Interviewer: The target is a nodulation protein from Hyphomicrobiales: MDRGILAAIRLLPNHKKSIQELILRNGDFRTLCTDLVEAEAALERWENSKSPNKEAHCAEYRLIIIGLEAEIRQTFHDK

The starting antibody Fv, with each chain numbered sequentially, is: VH: QITLKESGPTLVKPTQTLTLTCTVSGFSVAYYAVHWIRQPPGKALEWLGVISFIGPTDYNAAFMSRLTITKDNSKNQVVLTMNNMDPVDTATYYCARTRGLRLFLDYWGQGTLVTVSS VL: DIQMTQSPSSLSASVGDRVTITCKASQDISNNLAWYQQKPGKAPKLLIYDHSKRFTGVPDRFSGSGYGTDFTFTISSLQPEDIATYFCQQTLEYPLTFGQGTKLEIK

Folding the sequences together gives this model.
Amino acid sequence: MDRGILAAIRLLPNHKKSIQELILRNGDFRTLCTDLVEAEAALERWENSKSPNKEAHCAEYRLIIIGLEAEIRQTFHDK
Amino acid sequence: QITLKESGPTLVKPTQTLTLTCTVSGFSVAYYAVHWIRQPPGKALEWLGVISFIGPTDYNAAFMSRLTITKDNSKNQVVLTMNNMDPVDTATYYCARTRGLRLFLDYWGQGTLVTVSS
Amino acid sequence: DIQMTQSPSSLSASVGDRVTITCKASQDISNNLAWYQQKPGKAPKLLIYDHSKRFTGVPDRFSGSGYGTDFTFTISSLQPEDIATYFCQQTLEYPLTFGQGTKLEIK
């Protein structure tokens, strides 16, 4: 199963079928889901980094993730 | 609905400082970067700068000596300050947002025309 | 800075026509290109990003293609409400840079 689909279903478990259908016909929604997965992966890499800039990068990615999750949730707000 | 709206003076005299406010709704400036772009009459769009979620700014090198972008998360506002205005700075000024780490501008304000003349 | 050059600068077409606009980047930007529609007196609206992906709510008649430095924007069947200026933008890096625009008129 696509990692983007899995991430969206995790956020909205009651919309599983609608998520699977929407990803097929809406490329922008697919982009949102893929971007969330990539942001989560980037955060994990920074959390495991020994770079002195670690904390700033982690804070930035956490905010990016919150925004992307909000965009995905908003897609089904009135559905 | 996601909206952005520019507000501020429409007429500025040369050498004066321009201050424009972008007020947003439907999202929080705490989680989205906001950009300022201008369009001189009949000319191409020019990117001025951006303020990111955590607060670092990036400015177009052509304007960076005169340009400050700040924000107030509690008011959901982004403020452009541009010093030493000149008639060549006459343009429509827009605020617009990006989502995530993307650099395409998915929602724009309606714009405000600023005329710089004596 | 990455320069974006559009052609043509203006064009006229009839309702139902296929319209094609091109955009060239001064260096390789891979798929990092967006297209905007700006109707007279209005702000730009995002139509296409990542060279070919339609933003949500954008009609199917709008499409994009290309890769690297040469990009094409197409309206498959021109409608009266498509009167606008169309701009490309590279989305690779700061400073953000835009094409000079293509003014589309309907005969």

Designer: All structures and binding effects discussed here come from computed predictions, not measurements.

Interviewer: In the first round, would light-chain Y49N make a stronger or a weaker candidate for binding?

Designer: Much weaker, by prediction. This framework tyrosine lies against target D28 and T31 and hydrogen-bonds to both. Asparagine is polar too, but probably lacks the reach and broad surface to replace the ring. The variant has no reliable pose, so its contacts are unknown. The start remains our working design.

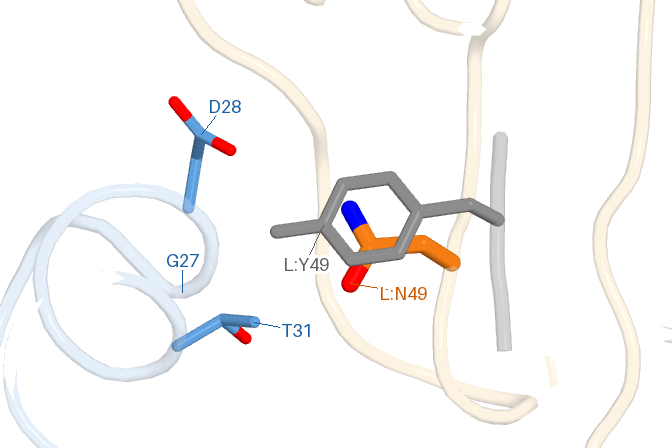
Light-chain Y49N is shown with the old side chain in gray, the new one in orange, and target G27, D28 and T31 in blue. Only one of the repeated predictions is pictured each time, with dashes for its possible hydrogen bonds; some don't hold up in repeat predictions, and the text doesn't count them.

Interviewer: How does heavy-chain R102Y fare against the working design?

Designer: It is predicted to fare far worse, and is dropped. The arginine, in CDR-H3, forms a salt bridge with target D35. No trustworthy binding arrangement emerges with tyrosine, plausibly because a neutral ring cannot supply that charge pairing.

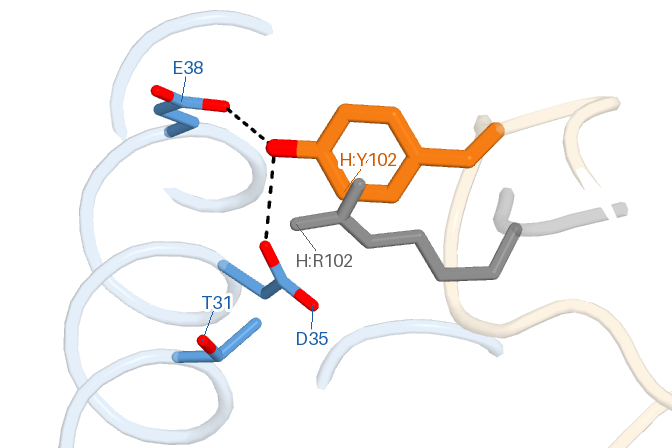
Heavy-chain R102Y appears beside target T31, D35 and E38.

Interviewer: In what direction, if any, would heavy-chain R97N move binding?

Designer: Sharply downward, the prediction says, so arginine stays. This CDR-H3 residue makes a salt bridge to target E71. Asparagine is shorter and uncharged, which may explain the loss, though the variant's placement is too uncertain to describe.

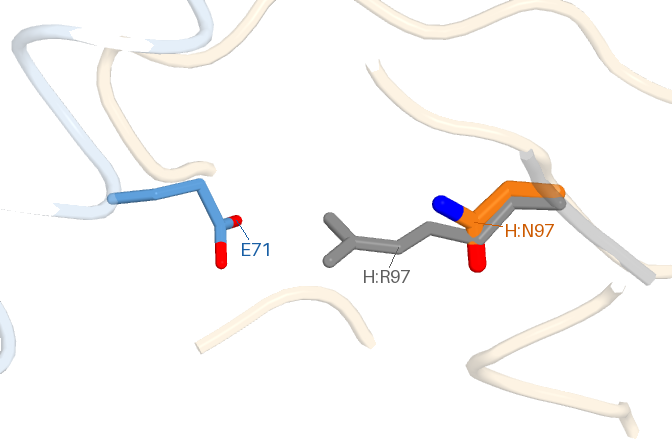
Heavy-chain R97N is overlaid on the earlier design's pose near target E71.

Interviewer: Tell me whether heavy-chain A30W gains or loses affinity.

Designer: It loses a great deal of predicted affinity and is set aside. The CDR-H1 alanine only grazes target L63. Tryptophan may be too bulky for this edge of the interface, but without a dependable pose the contacts cannot settle that.

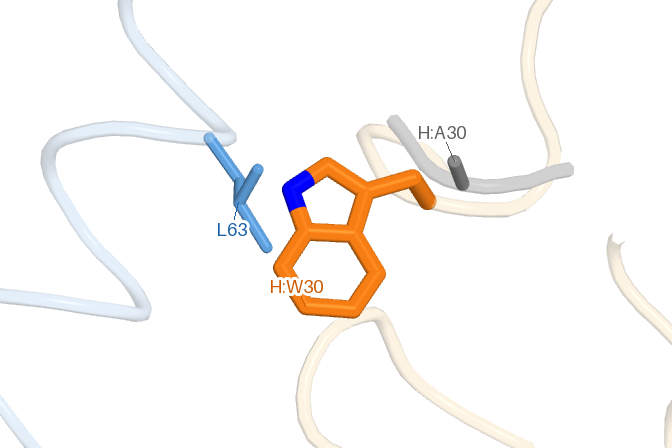
Heavy-chain A30W is placed on the earlier design's pose beside target L63.

Interviewer: Would light-chain T56R be a stronger or a weaker candidate?

Designer: Stronger, as modelled. The CDR-L2 threonine just brushes target N26 and D28, whereas arginine rests against D28 and forms salt bridges with D28 and E71. A long, positive side chain seems to suit these acidic neighbours. This becomes the working design.

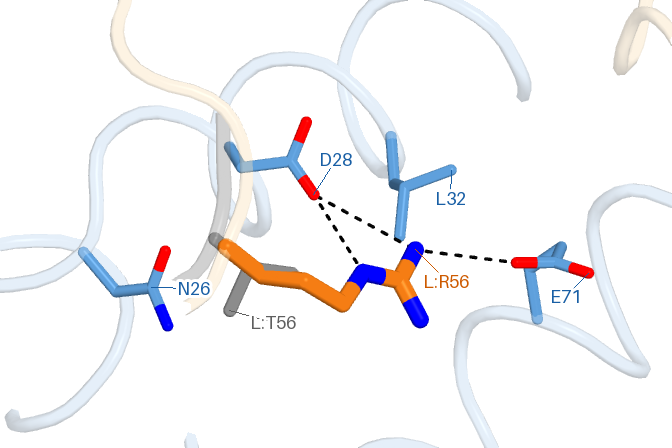
Light-chain T56R is shown with target N26, D28, L32 and E71.

Interviewer: How does light-chain Y49R fare on that background?

Designer: Far worse in the prediction, so tyrosine stays. The mutation removes the ring that packs and hydrogen-bonds at target D28 and T31, and no convincing pose results. Since asparagine also does poorly, I infer that tyrosine's shape matters, and that a positive charge near D28 cannot substitute for it.

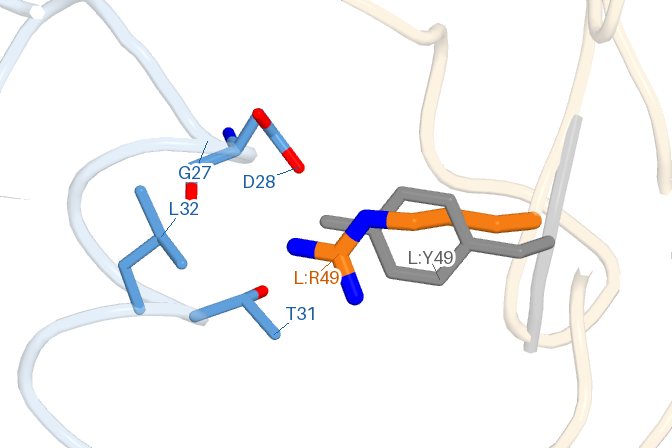
Light-chain Y49R is overlaid on the earlier design's pose with target G27, D28, T31 and L32.

Interviewer: Which way, if any, would heavy-chain R97Y move binding?

Designer: Steeply downward, as computed, and it is not kept. The arginine that pairs with target E71 is gone, and the variant cannot be placed with confidence. Neither a small nor a large neutral residue serves here, which points to charge.

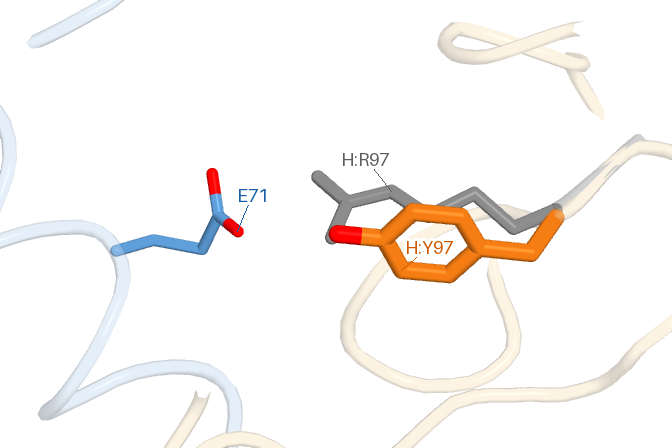
Heavy-chain R97Y is laid onto the earlier design's pose next to target E71.

Interviewer: Does heavy-chain F53H gain or lose affinity?

Designer: It gains predicted affinity and joins the working design. In CDR-H2, phenylalanine lies against target E60, L63 and I64. Histidine keeps the L63 and I64 contacts and hydrogen-bonds to the backbone of E60. Its smaller, polar ring may help by adding that bond while still covering the helix's hydrophobic patch.

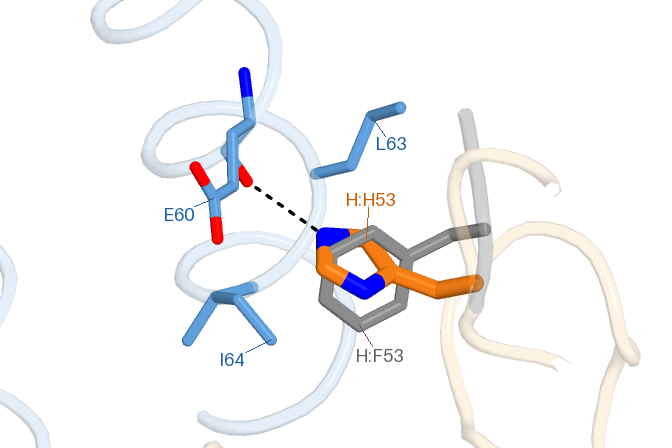
Heavy-chain F53H appears with target E60, L63 and I64.

Interviewer: Would heavy-chain R99T/light-chain Y49K make a stronger or a weaker candidate?

Designer: A much weaker one is predicted, so neither mutation is kept. Heavy-chain R99, in CDR-H3, forms a salt bridge with target D28 and leans on L32, while light-chain Y49 engages D28 and T31. The variant has no credible pose. Disturbing the surroundings of D28 is a likely cause, but this round cannot divide the blame.

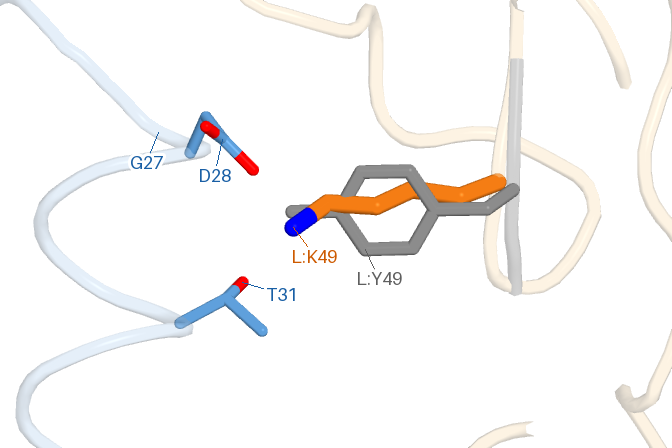
Light-chain Y49K is superimposed on the earlier design's pose near target G27, D28 and T31.

Interviewer: How does heavy-chain H53P/light-chain K53I fare?

Designer: It is predicted to fare better, and both mutations are carried forward. Proline touches target L63 but gives up histidine's E60 backbone bond and I64 contact, while neighbouring heavy-chain I54 gains packing against target A59 and L63. In CDR-L2, isoleucine trades lysine's hydrogen bond to target T31 for contact with G27. Light-chain Y49 also loses its bond to T31. Improved nonpolar fit may outweigh the lost hydrogen bonds, but neither mutation can be credited alone.

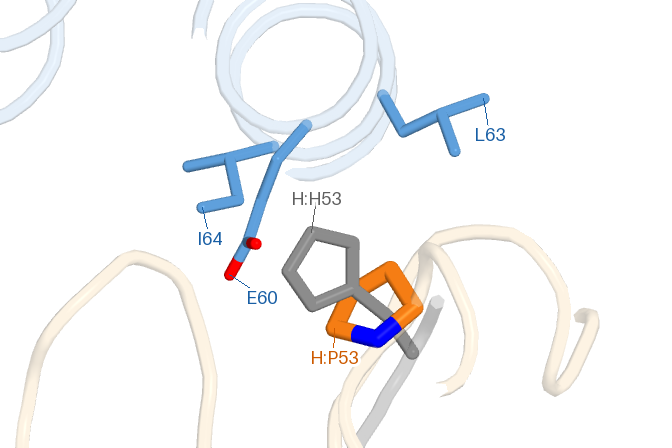
Heavy-chain H53P is shown beside target E60, L63 and I64.

Interviewer: In what direction, if any, would heavy-chain P53I move binding?

Designer: Predicted binding stays about where it is, so proline remains. Isoleucine keeps the contact with target L63 and also reaches I64, but heavy-chain I54 loses touch with L63. The changes may cancel, and proline's rigid ring does not appear essential.

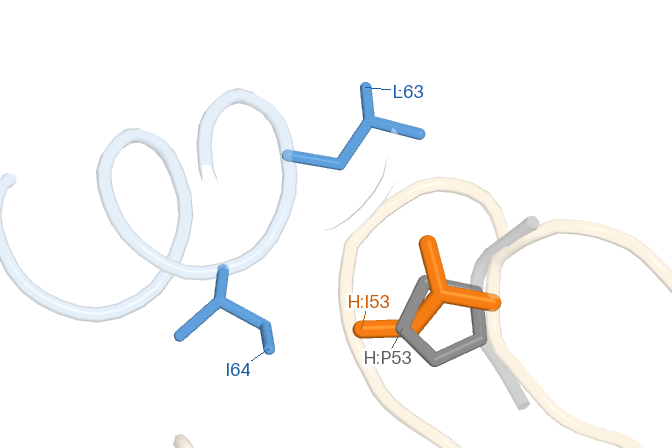
Heavy-chain P53I appears next to target L63 and I64.

Interviewer: Tell me whether the light-chain reversion R56T gains or loses affinity.

Designer: Neither; predicted affinity is about unchanged, and arginine stays. Threonine gives up the salt bridges to target D28 and E71, but now hydrogen-bonds to N26, sits against D28 and makes a backbone hydrogen bond with it. Those contacts may compensate, suggesting that arginine's earlier advantage depends on the surrounding design.

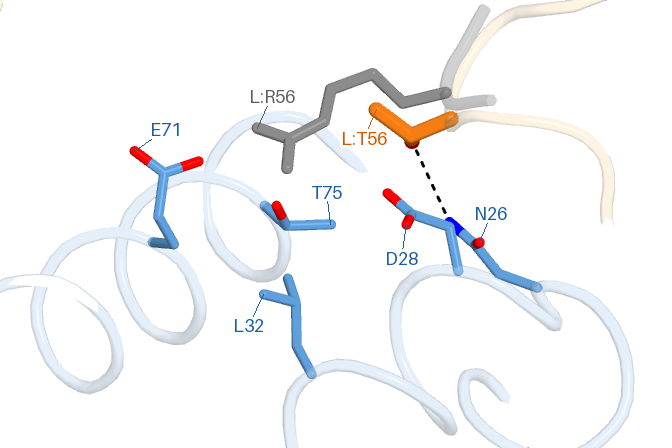
Light-chain R56T is drawn with target N26, D28, L32, E71 and T75.

Interviewer: How does heavy-chain R102Y fare in the present working design?

Designer: Far worse again, by prediction, and it is discarded. This time tyrosine is modelled against target D35, with a hydrogen bond replacing arginine's salt bridge. Simply touching D35 is apparently not enough, which strengthens the case for a positive charge.

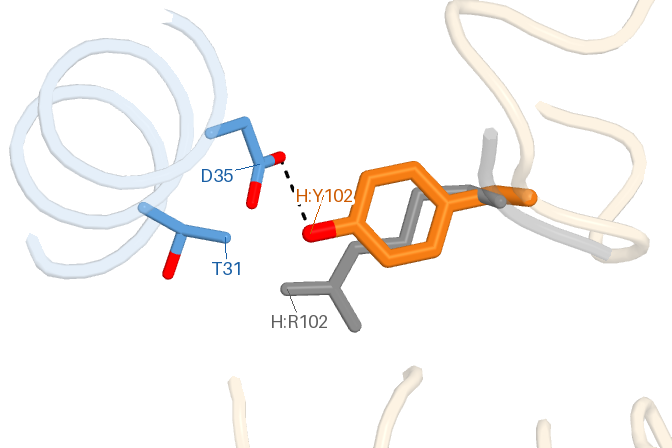
Heavy-chain R102Y is shown near target T31 and D35.

Interviewer: Which way, if any, would heavy-chain R97E move binding?

Designer: Far downward, in the prediction, so arginine is retained. The salt bridge to target E71 disappears, glutamate finds no consistent contact, and light-chain F55 comes away from target D28. Repulsion from E71 may contribute, but every replacement tried here shares the loss of positive charge.

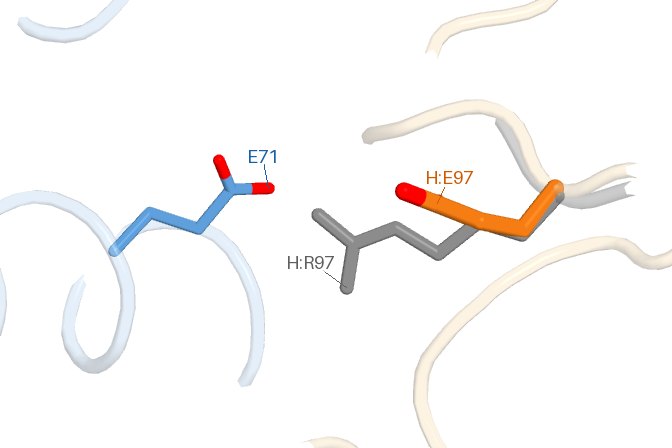
Heavy-chain R97E appears with target E71.

Interviewer: Does heavy-chain R99S gain or lose affinity?

Designer: It loses predicted affinity, though less severely than the previous variant, and is not kept. Serine hydrogen-bonds to target E71 but lacks arginine's salt bridge to D28 and contact with L32. Light-chain R56 gains packing against D28 while light-chain F55 loses it. The short side chain seems unable to make up for arginine's charge and reach.

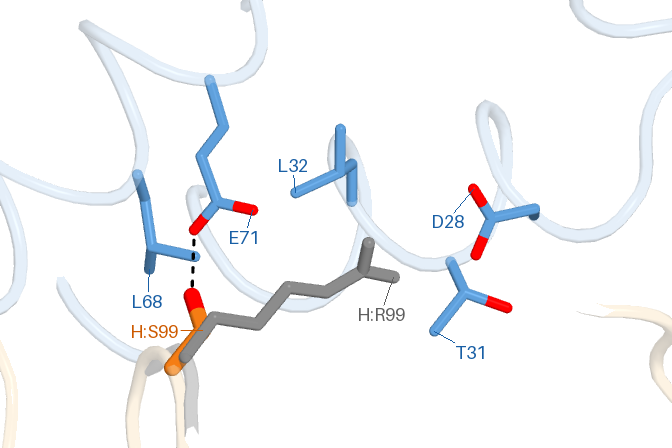
Heavy-chain R99S is drawn with target D28, T31, L32, L68 and E71.

Interviewer: Which design ranks best overall?

Designer: The one carrying heavy-chain F53P and light-chain K53I/T56R. It is predicted to bind far better than the start, with a confidently modelled interface. Its sequence is: VH: QITLKESGPTLVKPTQTLTLTCTVSGFSVAYYAVHWIRQPPGKALEWLGVISPIGPTDYNAAFMSRLTITKDNSKNQVVLTMNNMDPVDTATYYCARTRGLRLFLDYWGQGTLVTVSS VL: DIQMTQSPSSLSASVGDRVTITCKASQDISNNLAWYQQKPGKAPKLLIYDHSIRFRGVPDRFSGSGYGTDFTFTISSLQPEDIATYFCQQTLEYPLTFGQGTKLEIK

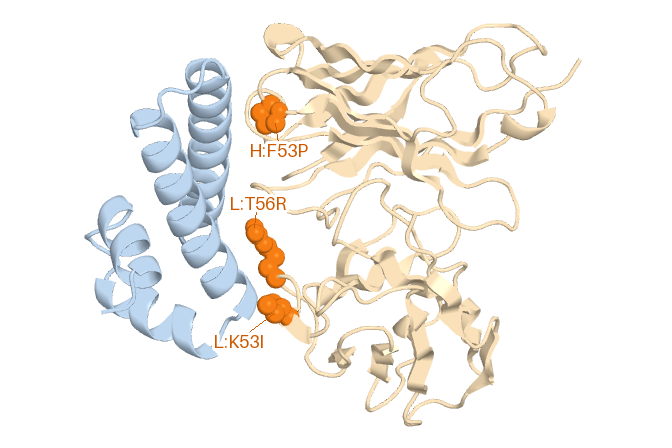
The whole final complex shows the target in pale blue and the binder in pale orange, with side chains that differ from the start as orange spheres.

Interviewer: What does this target want from a binder?

Designer: The predictions favor long, positive side chains facing the acidic residues of its helices: heavy-chain R97 at target E71, R99 at D28 and R102 at D35. They also favor the aromatic ring of light-chain Y49 against target D28 and T31. Light-chain R56 adds salt bridges, although threonine does about as well in the final setting.

Along target A59 to L63, they favor nonpolar packing from heavy-chain I54 and either proline or isoleucine at heavy-chain 53, in combination with light-chain I53 against target G27. Other modelled contacts are untested by mutation: heavy-chain Y31 on target L63 and I66, heavy-chain Y32 on G67 and E71, heavy-chain L101 on Y61 and I64, and light-chain F55 on D28.

The predictions argue against neutral replacements for the CDR-H3 arginines, an acid at heavy-chain 97, asparagine or arginine at light-chain 49, and tryptophan at heavy-chain 30.